# Side-chain replacements in a minibinder for a cyanobacterial PIN domain

Target, a PIN domain-containing protein from Cyanophyceae: MAESYLIYLDVCCLNRPFDDWRQDRIRLEGQTILDIFKRFSSEEWKLVSSEAIEAELNRMVNLDKLDRIRKLLQVAENKIILTEEIDKRSQEIEKLGFGLYDSFHIACAETAKVDVLLTTDDRLLKKAIKYSHLLKVKLDNPVTWLMNTFVLK

Starting binder, 63 residues: MMTEEEIFIEQALRDFLKSMRQAKTPKEKALVRRIFRRFLRDGIDDPEKAEAVFQAFTRAAKQ

The predicted pose of the binder on its target:
Amino acid sequence: MAESYLIYLDVCCLNRPFDDWRQDRIRLEGQTILDIFKRFSSEEWKLVSSEAIEAELNRMVNLDKLDRIRKLLQVAENKIILTEEIDKRSQEIEKLGFGLYDSFHIACAETAKVDVLLTTDDRLLKKAIKYSHLLKVKLDNPVTWLMNTFVLK
Amino acid sequence: MMTEEEIFIEQALRDFLKSMRQAKTPKEKALVRRIFRRFLRDGIDDPEKAEAVFQAFTRAAKQ
Repeated sequence: MAESYLIYLDVCCLNRPFDDWRQDRIRLEGQTILDIFKRFSSEEWKLVSSEAIEAELNRMVNLDKLDRIRKLLQVAENKIILTEEIDKRSQEIEKLGFGLYDSFHIACAETAKVDVLLTTDDRLLKKAIKYSHLLKVKLDNPVTWLMNTFVLK
Repeated sequence: MMTEEEIFIEQALRDFLKSMRQAKTPKEKALVRRIFRRFLRDGIDDPEKAEAVFQAFTRAAKQ
């Protein structure tokens, strides 16, 4: 149970702590993300960030929330730079039907060889399962992943 | 009051200029321009406006 994990969080995961928690699922996901961040702060687990995360954050209009997310990202030990190889790979992934930013997130996570790419986007997860044989990274929901890591591992 | 698109453009410009300063070779700079052109095309509804904004970004990086 003392294993170190290398984790990539997409922007929806980074948003969750600051979303409206009136829905039970949103609250549980937000709480789970905060618990995962405690492990980054203690250096037990490692957060990977990227220029793709920064690019997607540029679409955020809530500047106070954006500032809070950028402060959370300061614990990241690695920030993946968008290289020619990542650009090419993102285009291959995009041709499978993934969105522009999701394609870059997957390409960055593959390059960093993360243990998991966490997302709360069910449509992205469903698509990643469909094409799992063509992806070099596992995608999962943070609640499911954390439960499997601590309880069912 | 800034629109959502104007907020995006301002934030994207800051990122673009930072990335261009960090790029050391002409090949790296060309990559930054190519990738940001894709981001701008995705984030700006009007394709002619997206291209004009991209060109303005490129001019700003030369200063």

The site on the target was mostly helical, with a nonpolar patch (A55, L82, L100, Y101, F104) between acidic residues (E84, D87, E94) and a stretch running from N58 to V61. Binder helix 1 followed this stretch with E4, I7, F8, Q11 and D15. Helix 2 placed F39 in the patch, L31, R34, I35 and R38 along the acidic side, and D42 beside target R59.

All structures and outcomes were computed, and none was measured experimentally. Each trial made one or more replacements in the template, meaning the best binder up to that point, and was compared with it.

## 1. R34L

R34L was predicted to weaken binding greatly, and the starting design remained the template. In helix 2, R34 had formed salt bridges with target E84 and D87. The leucine variant could not be placed reliably on the target, plausibly because a nonpolar side chain offered these carboxylates neither charge nor hydrogen bonds.

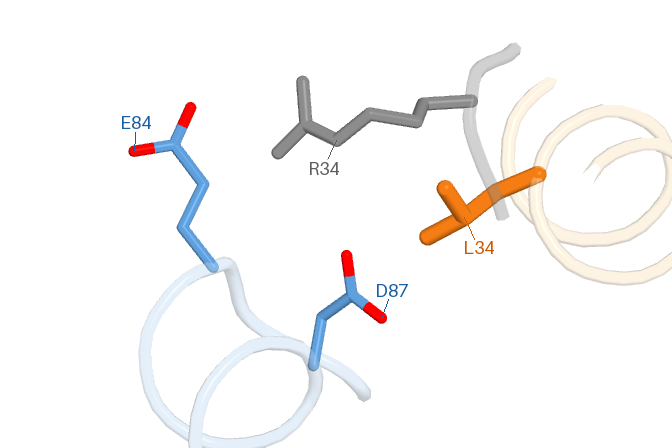
R34L beside target E84 and D87, with the old side chain gray, the new one orange and target residues blue. These views use one predicted model apiece and draw its polar contacts as dashes; some don't hold up in repeat predictions, and the text doesn't count them.

## 2. D42G

With D42G the modelled interface deteriorated sharply, and the replacement was dropped. D42 had paired with target R59 and rested against L100, whereas glycine only grazed them. Binder R38 gained a hydrogen bond to the backbone of target D87, but L31 lost contact with D87, and Q11 lost its bonds to the backbone of target N58 and M60. Removing the side chain apparently unsettled both helices.

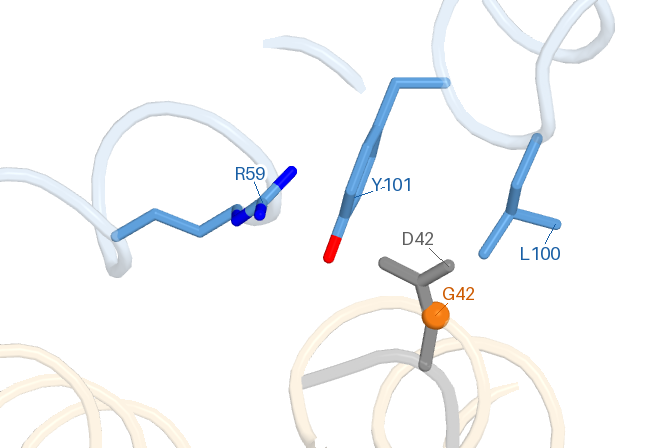
D42G with target R59, L100 and Y101.

## 3. F39I

F39I substantially weakened predicted binding and was not kept. The phenylalanine ring had reached across target A55, L82, L100, Y101 and F104. Isoleucine scarcely met A55, L100 and Y101, and binder Q11 lost its bond to the target N58 backbone. The shorter, branched side chain was probably unable to fill the patch, although equally nonpolar.

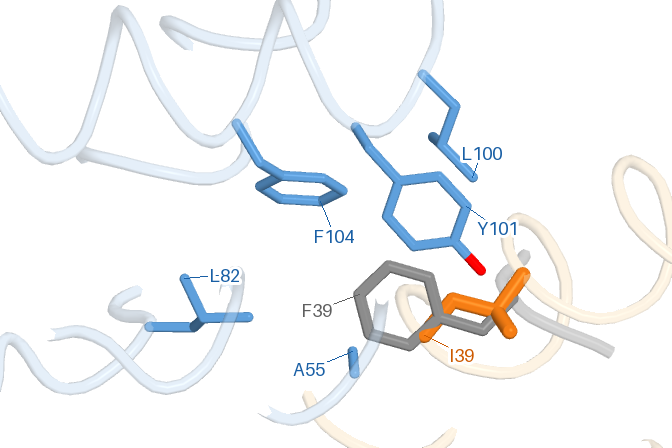
F39I with target A55, L82, L100, Y101 and F104.

## 4. K27R/L31Y/R34K

The modelled interface deteriorated severely with K27R/L31Y/R34K, so the template stood. Within helix 2, K27 had made no persistent contact, L31 had lain against target T83, E84 and D87, and R34 had bridged E84 and D87. The variant had no dependable binding position, and this trial alone could not show which replacement was responsible.

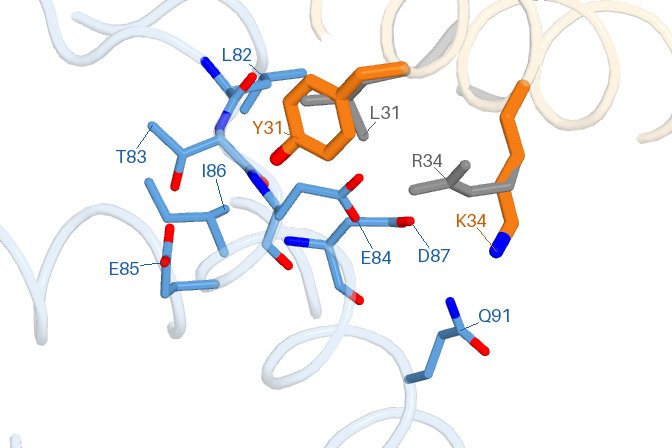
L31Y and R34K, overlaid on the earlier design's pose, near target T83, E84 and D87.

## 5. F39M

F39M was predicted to weaken binding markedly and was discarded. Methionine kept contact with target L100 and Y101 but gave up A55, L82 and F104, and the bond from binder Q11 to the target N58 backbone again disappeared. A slender, flexible chain seemed a poor substitute for a broad ring.

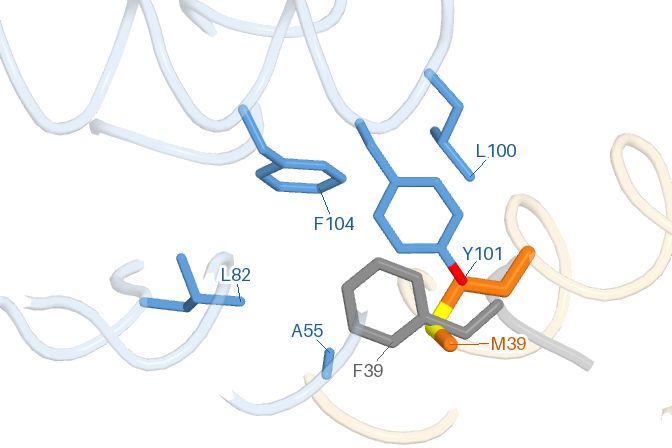
F39M with target A55, L82, L100, Y101 and F104.

## 6. I7L/Q11N/R34I

Combining I7L/Q11N/R34I greatly weakened predicted binding, and none of them was retained. I7 had touched target V61, Q11 had hydrogen-bonded to the backbone of N58 and M60, and R34 had engaged E84 and D87. No trustworthy complex emerged. The shorter asparagine may have fallen short of the backbone, but the simultaneous loss of charge at position 34 could have sufficed.

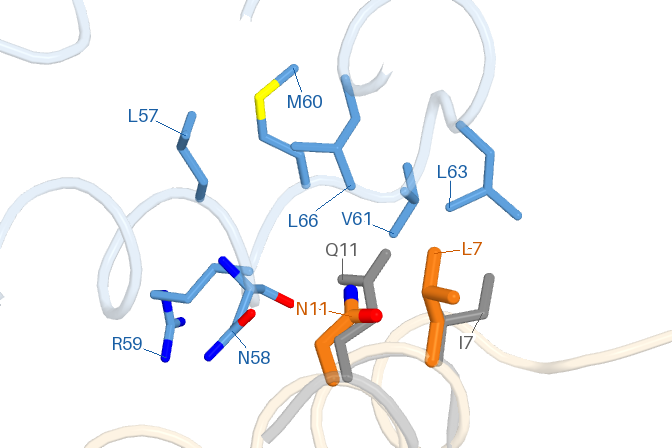
Q11N and I7L, overlaid on the earlier design's pose, near target N58, M60 and V61.

## 7. L31K

L31K caused a large deterioration of the modelled interface and was set aside. Leucine had lain along target T83, E84 and D87, and the lysine variant's placement was uncertain. A positive charge might seem suited to these acidic neighbors, but the result suggested that leucine's compact nonpolar shape mattered more here.

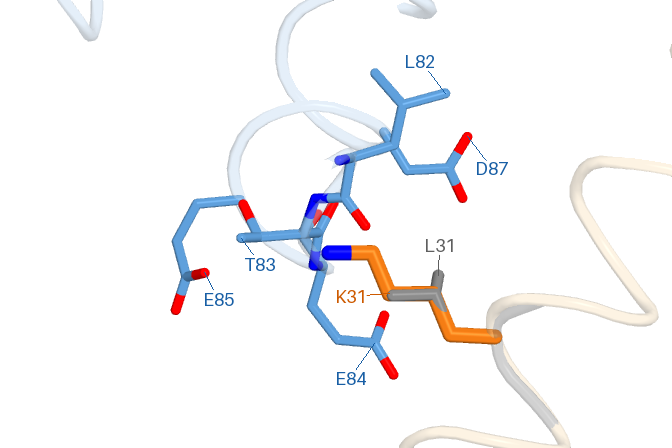
L31K, overlaid on the earlier design's pose, near target T83, E84 and D87.

## 8. D42I

Predicted binding was far weaker with D42I, leaving the template unchanged. Aspartate had touched target L100 and formed a salt bridge with R59, while the isoleucine variant yielded no reliable arrangement. Isoleucine might have suited L100, but it probably left R59 without a nearby acidic partner.

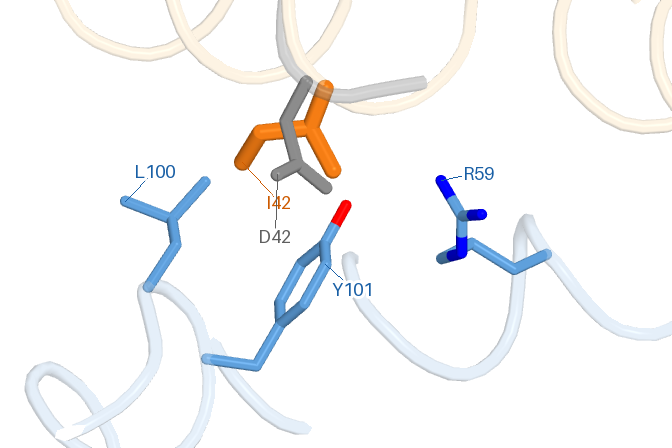
D42I, overlaid on the earlier design's pose, near target R59, L100 and Y101.

## 9. F8Y/R34A/F39R

F8Y/R34A/F39R was predicted to weaken binding severely and went no further. F8 had rested against target N58 and R59, R34 had paired with E84 and D87, and F39 had occupied the nonpolar patch. The variant could not be positioned with confidence. Removing charge beside the acids and adding it in the patch were both plausible causes, and the effect of Y8 remained unknown.

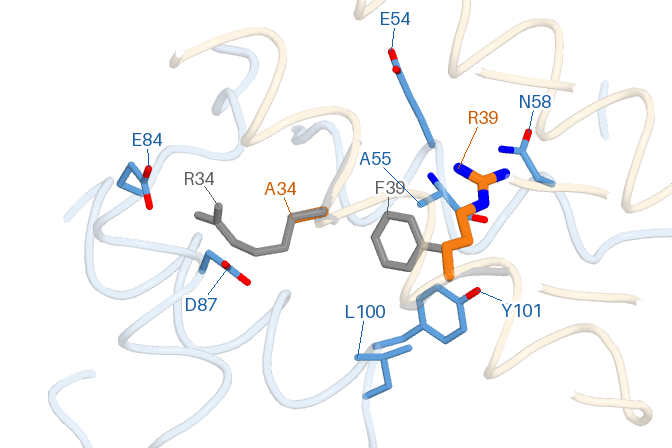
F39R and R34A, overlaid on the earlier design's pose, with target A55, E84, D87, L100 and Y101.

## 10. E4D/I7V/F39N

The modelled interface deteriorated greatly after E4D/I7V/F39N, and the set was rejected. E4 and I7 had both touched target V61 from helix 1, and F39 had covered the nonpolar patch. All were shortened, and no credible binding position resulted. Given the earlier trials at position 39, the small, polar asparagine was a likely contributor, though it was not tested alone.

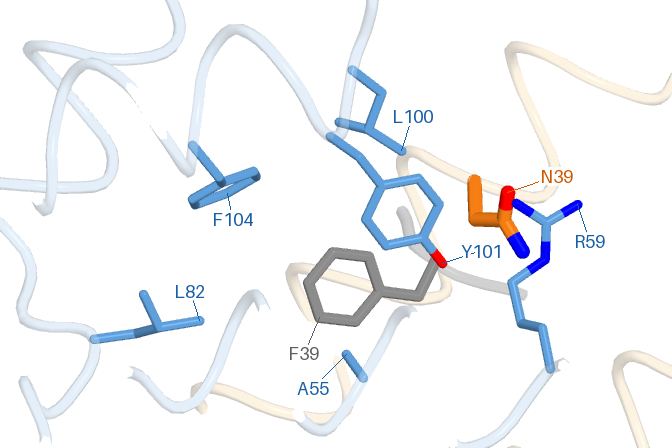
F39N with target A55, R59, L82, L100, Y101 and F104.

## 11. R34I

On its own, R34I strongly weakened predicted binding and was not adopted. Arginine's salt bridges to target E84 and D87 were impossible for isoleucine, and the complex was poorly defined. This replacement could therefore have accounted for trial 6, which left I7L and Q11N unresolved.

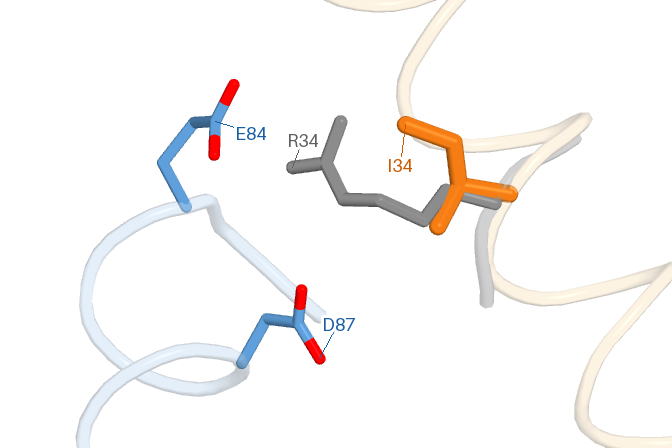
R34I, overlaid on the earlier design's pose, near target E84 and D87.

## 12. I35E

I35E led to a steep deterioration of the modelled interface, and the template was retained. I35 had sat against target L82 and D87, and the glutamate variant found no reliable position. A carboxylate here would probably be repelled by D87 and poorly hydrated beside L82.

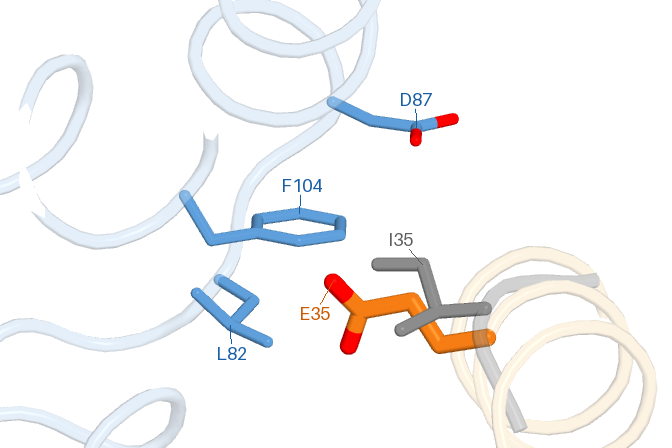
I35E, overlaid on the earlier design's pose, near target L82, D87 and F104.

## 13. E4L/I7L/I35L

E4L/I7L/I35L was predicted to weaken binding considerably and was not carried forward. L4 kept the contact with target V61, L7 moved from V61 to L63, and L35 added F104 to its existing neighbors L82 and D87. Binder D42 gained a hydrogen bond to target Y101, while Q11 lost its bond to the M60 backbone. These mixed changes did not clearly explain so large a decline.

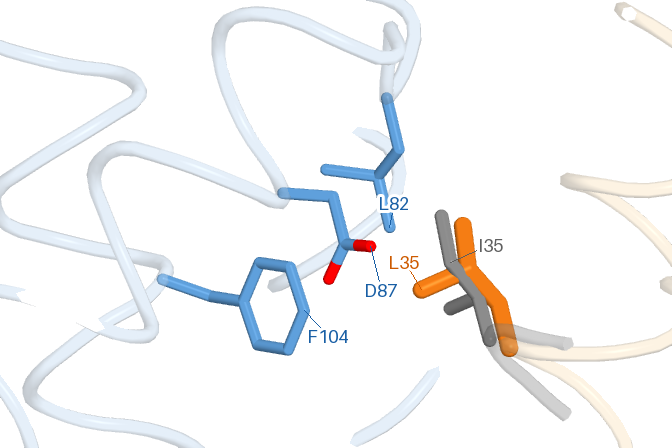
I35L with target L82, D87 and F104.

## 14. R34M

With R34M, predicted binding weakened drastically, so it too was dropped. Methionine approached arginine in length but could not reproduce its salt bridges to target E84 and D87, and the binder's placement was again uncertain. Reach without charge appeared insufficient.

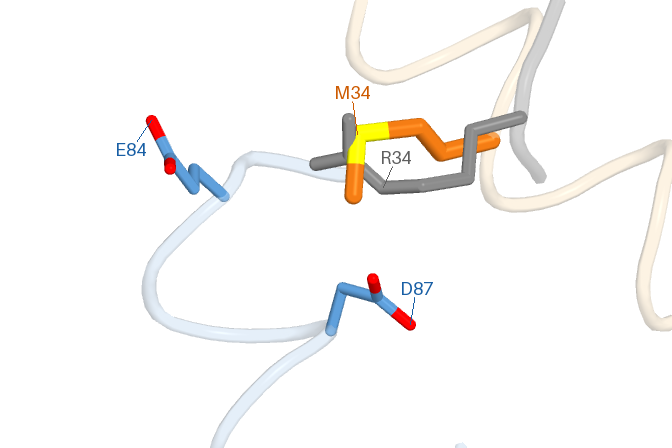
R34M, overlaid on the earlier design's pose, near target E84 and D87.

## 15. R34K

R34K was predicted to strengthen binding, and the variant became the template. Lysine kept the salt bridge with target D87 but not that with E84. Together with the uncharged replacements, this suggested that position 34 needed a positive charge near D87, although the contacts did not explain why lysine surpassed arginine. It also implicated K27R, L31Y or the combination as a whole in trial 4.

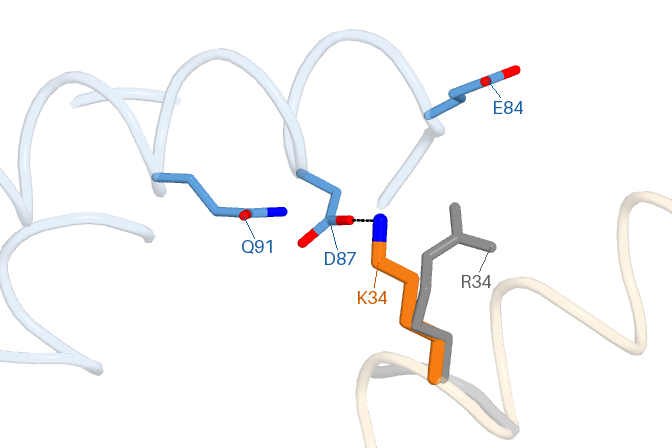
R34K with target E84, D87 and Q91.

## 16. E4D/D42H/G43D

Adding E4D/D42H/G43D to the K34 template improved the modelled interface, and all three were kept. D4 still touched target V61. H42 gave up the salt bridge to target R59 and lay against L100 and Y101. Where G43 had only brushed R59, D43 nestled against R59 and Y101, forming a salt bridge with the former and a hydrogen bond with the latter. Binder D15 also settled against target N58.

The acidic partner of R59 had thus moved one residue along, which could explain why losing D42 was tolerated here but not in trials 2 and 8. No replacement was tested separately, so none could be credited alone.

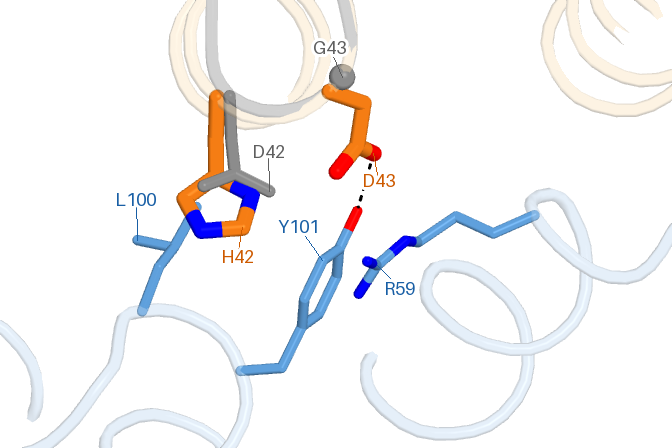
D42H and G43D with target R59, L100 and Y101.

## Final design and interface preferences

The best design carried E4D/R34K/D42H/G43D: MMTDEEIFIEQALRDFLKSMRQAKTPKEKALVRKIFRRFLRHDIDDPEKAEAVFQAFTRAAKQ

It was predicted to bind far more strongly than the starting design, with a confidently modelled interface in which binder K27 also formed a salt bridge with target E84.

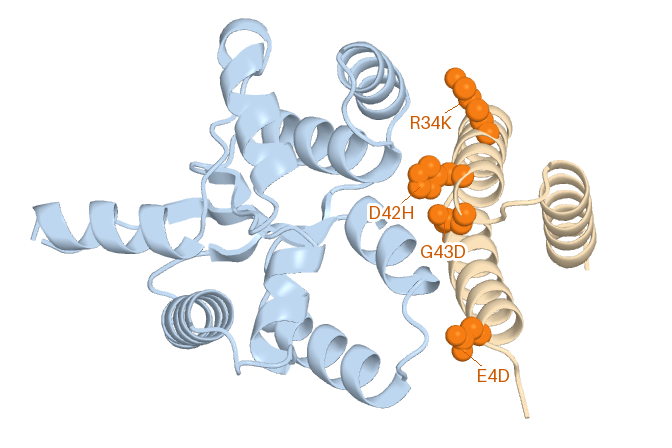
The whole final complex, with the target pale blue, the binder pale orange and side chains that differ from the start as orange spheres.

The predictions favored a broad aromatic ring at binder position 39, spanning the target's nonpolar patch, with leucine at 31 and isoleucine at 35 alongside. They favored a positive charge at 34, preferably lysine, facing target D87, and an acid within reach of target R59, best represented by D43 beside H42. Binder R38, paired with target D87 and E94, was never varied. In helix 1, the best design retained I7 against target V61, F8 against N58 and R59, and the hydrogen bonds from Q11 to the N58 and M60 backbone, though none of these positions was tested alone.

The predictions disfavored uncharged residues at 34, isoleucine or methionine at 39, lysine at 31, glutamate at 35, and removal of D42 without another partner for target R59.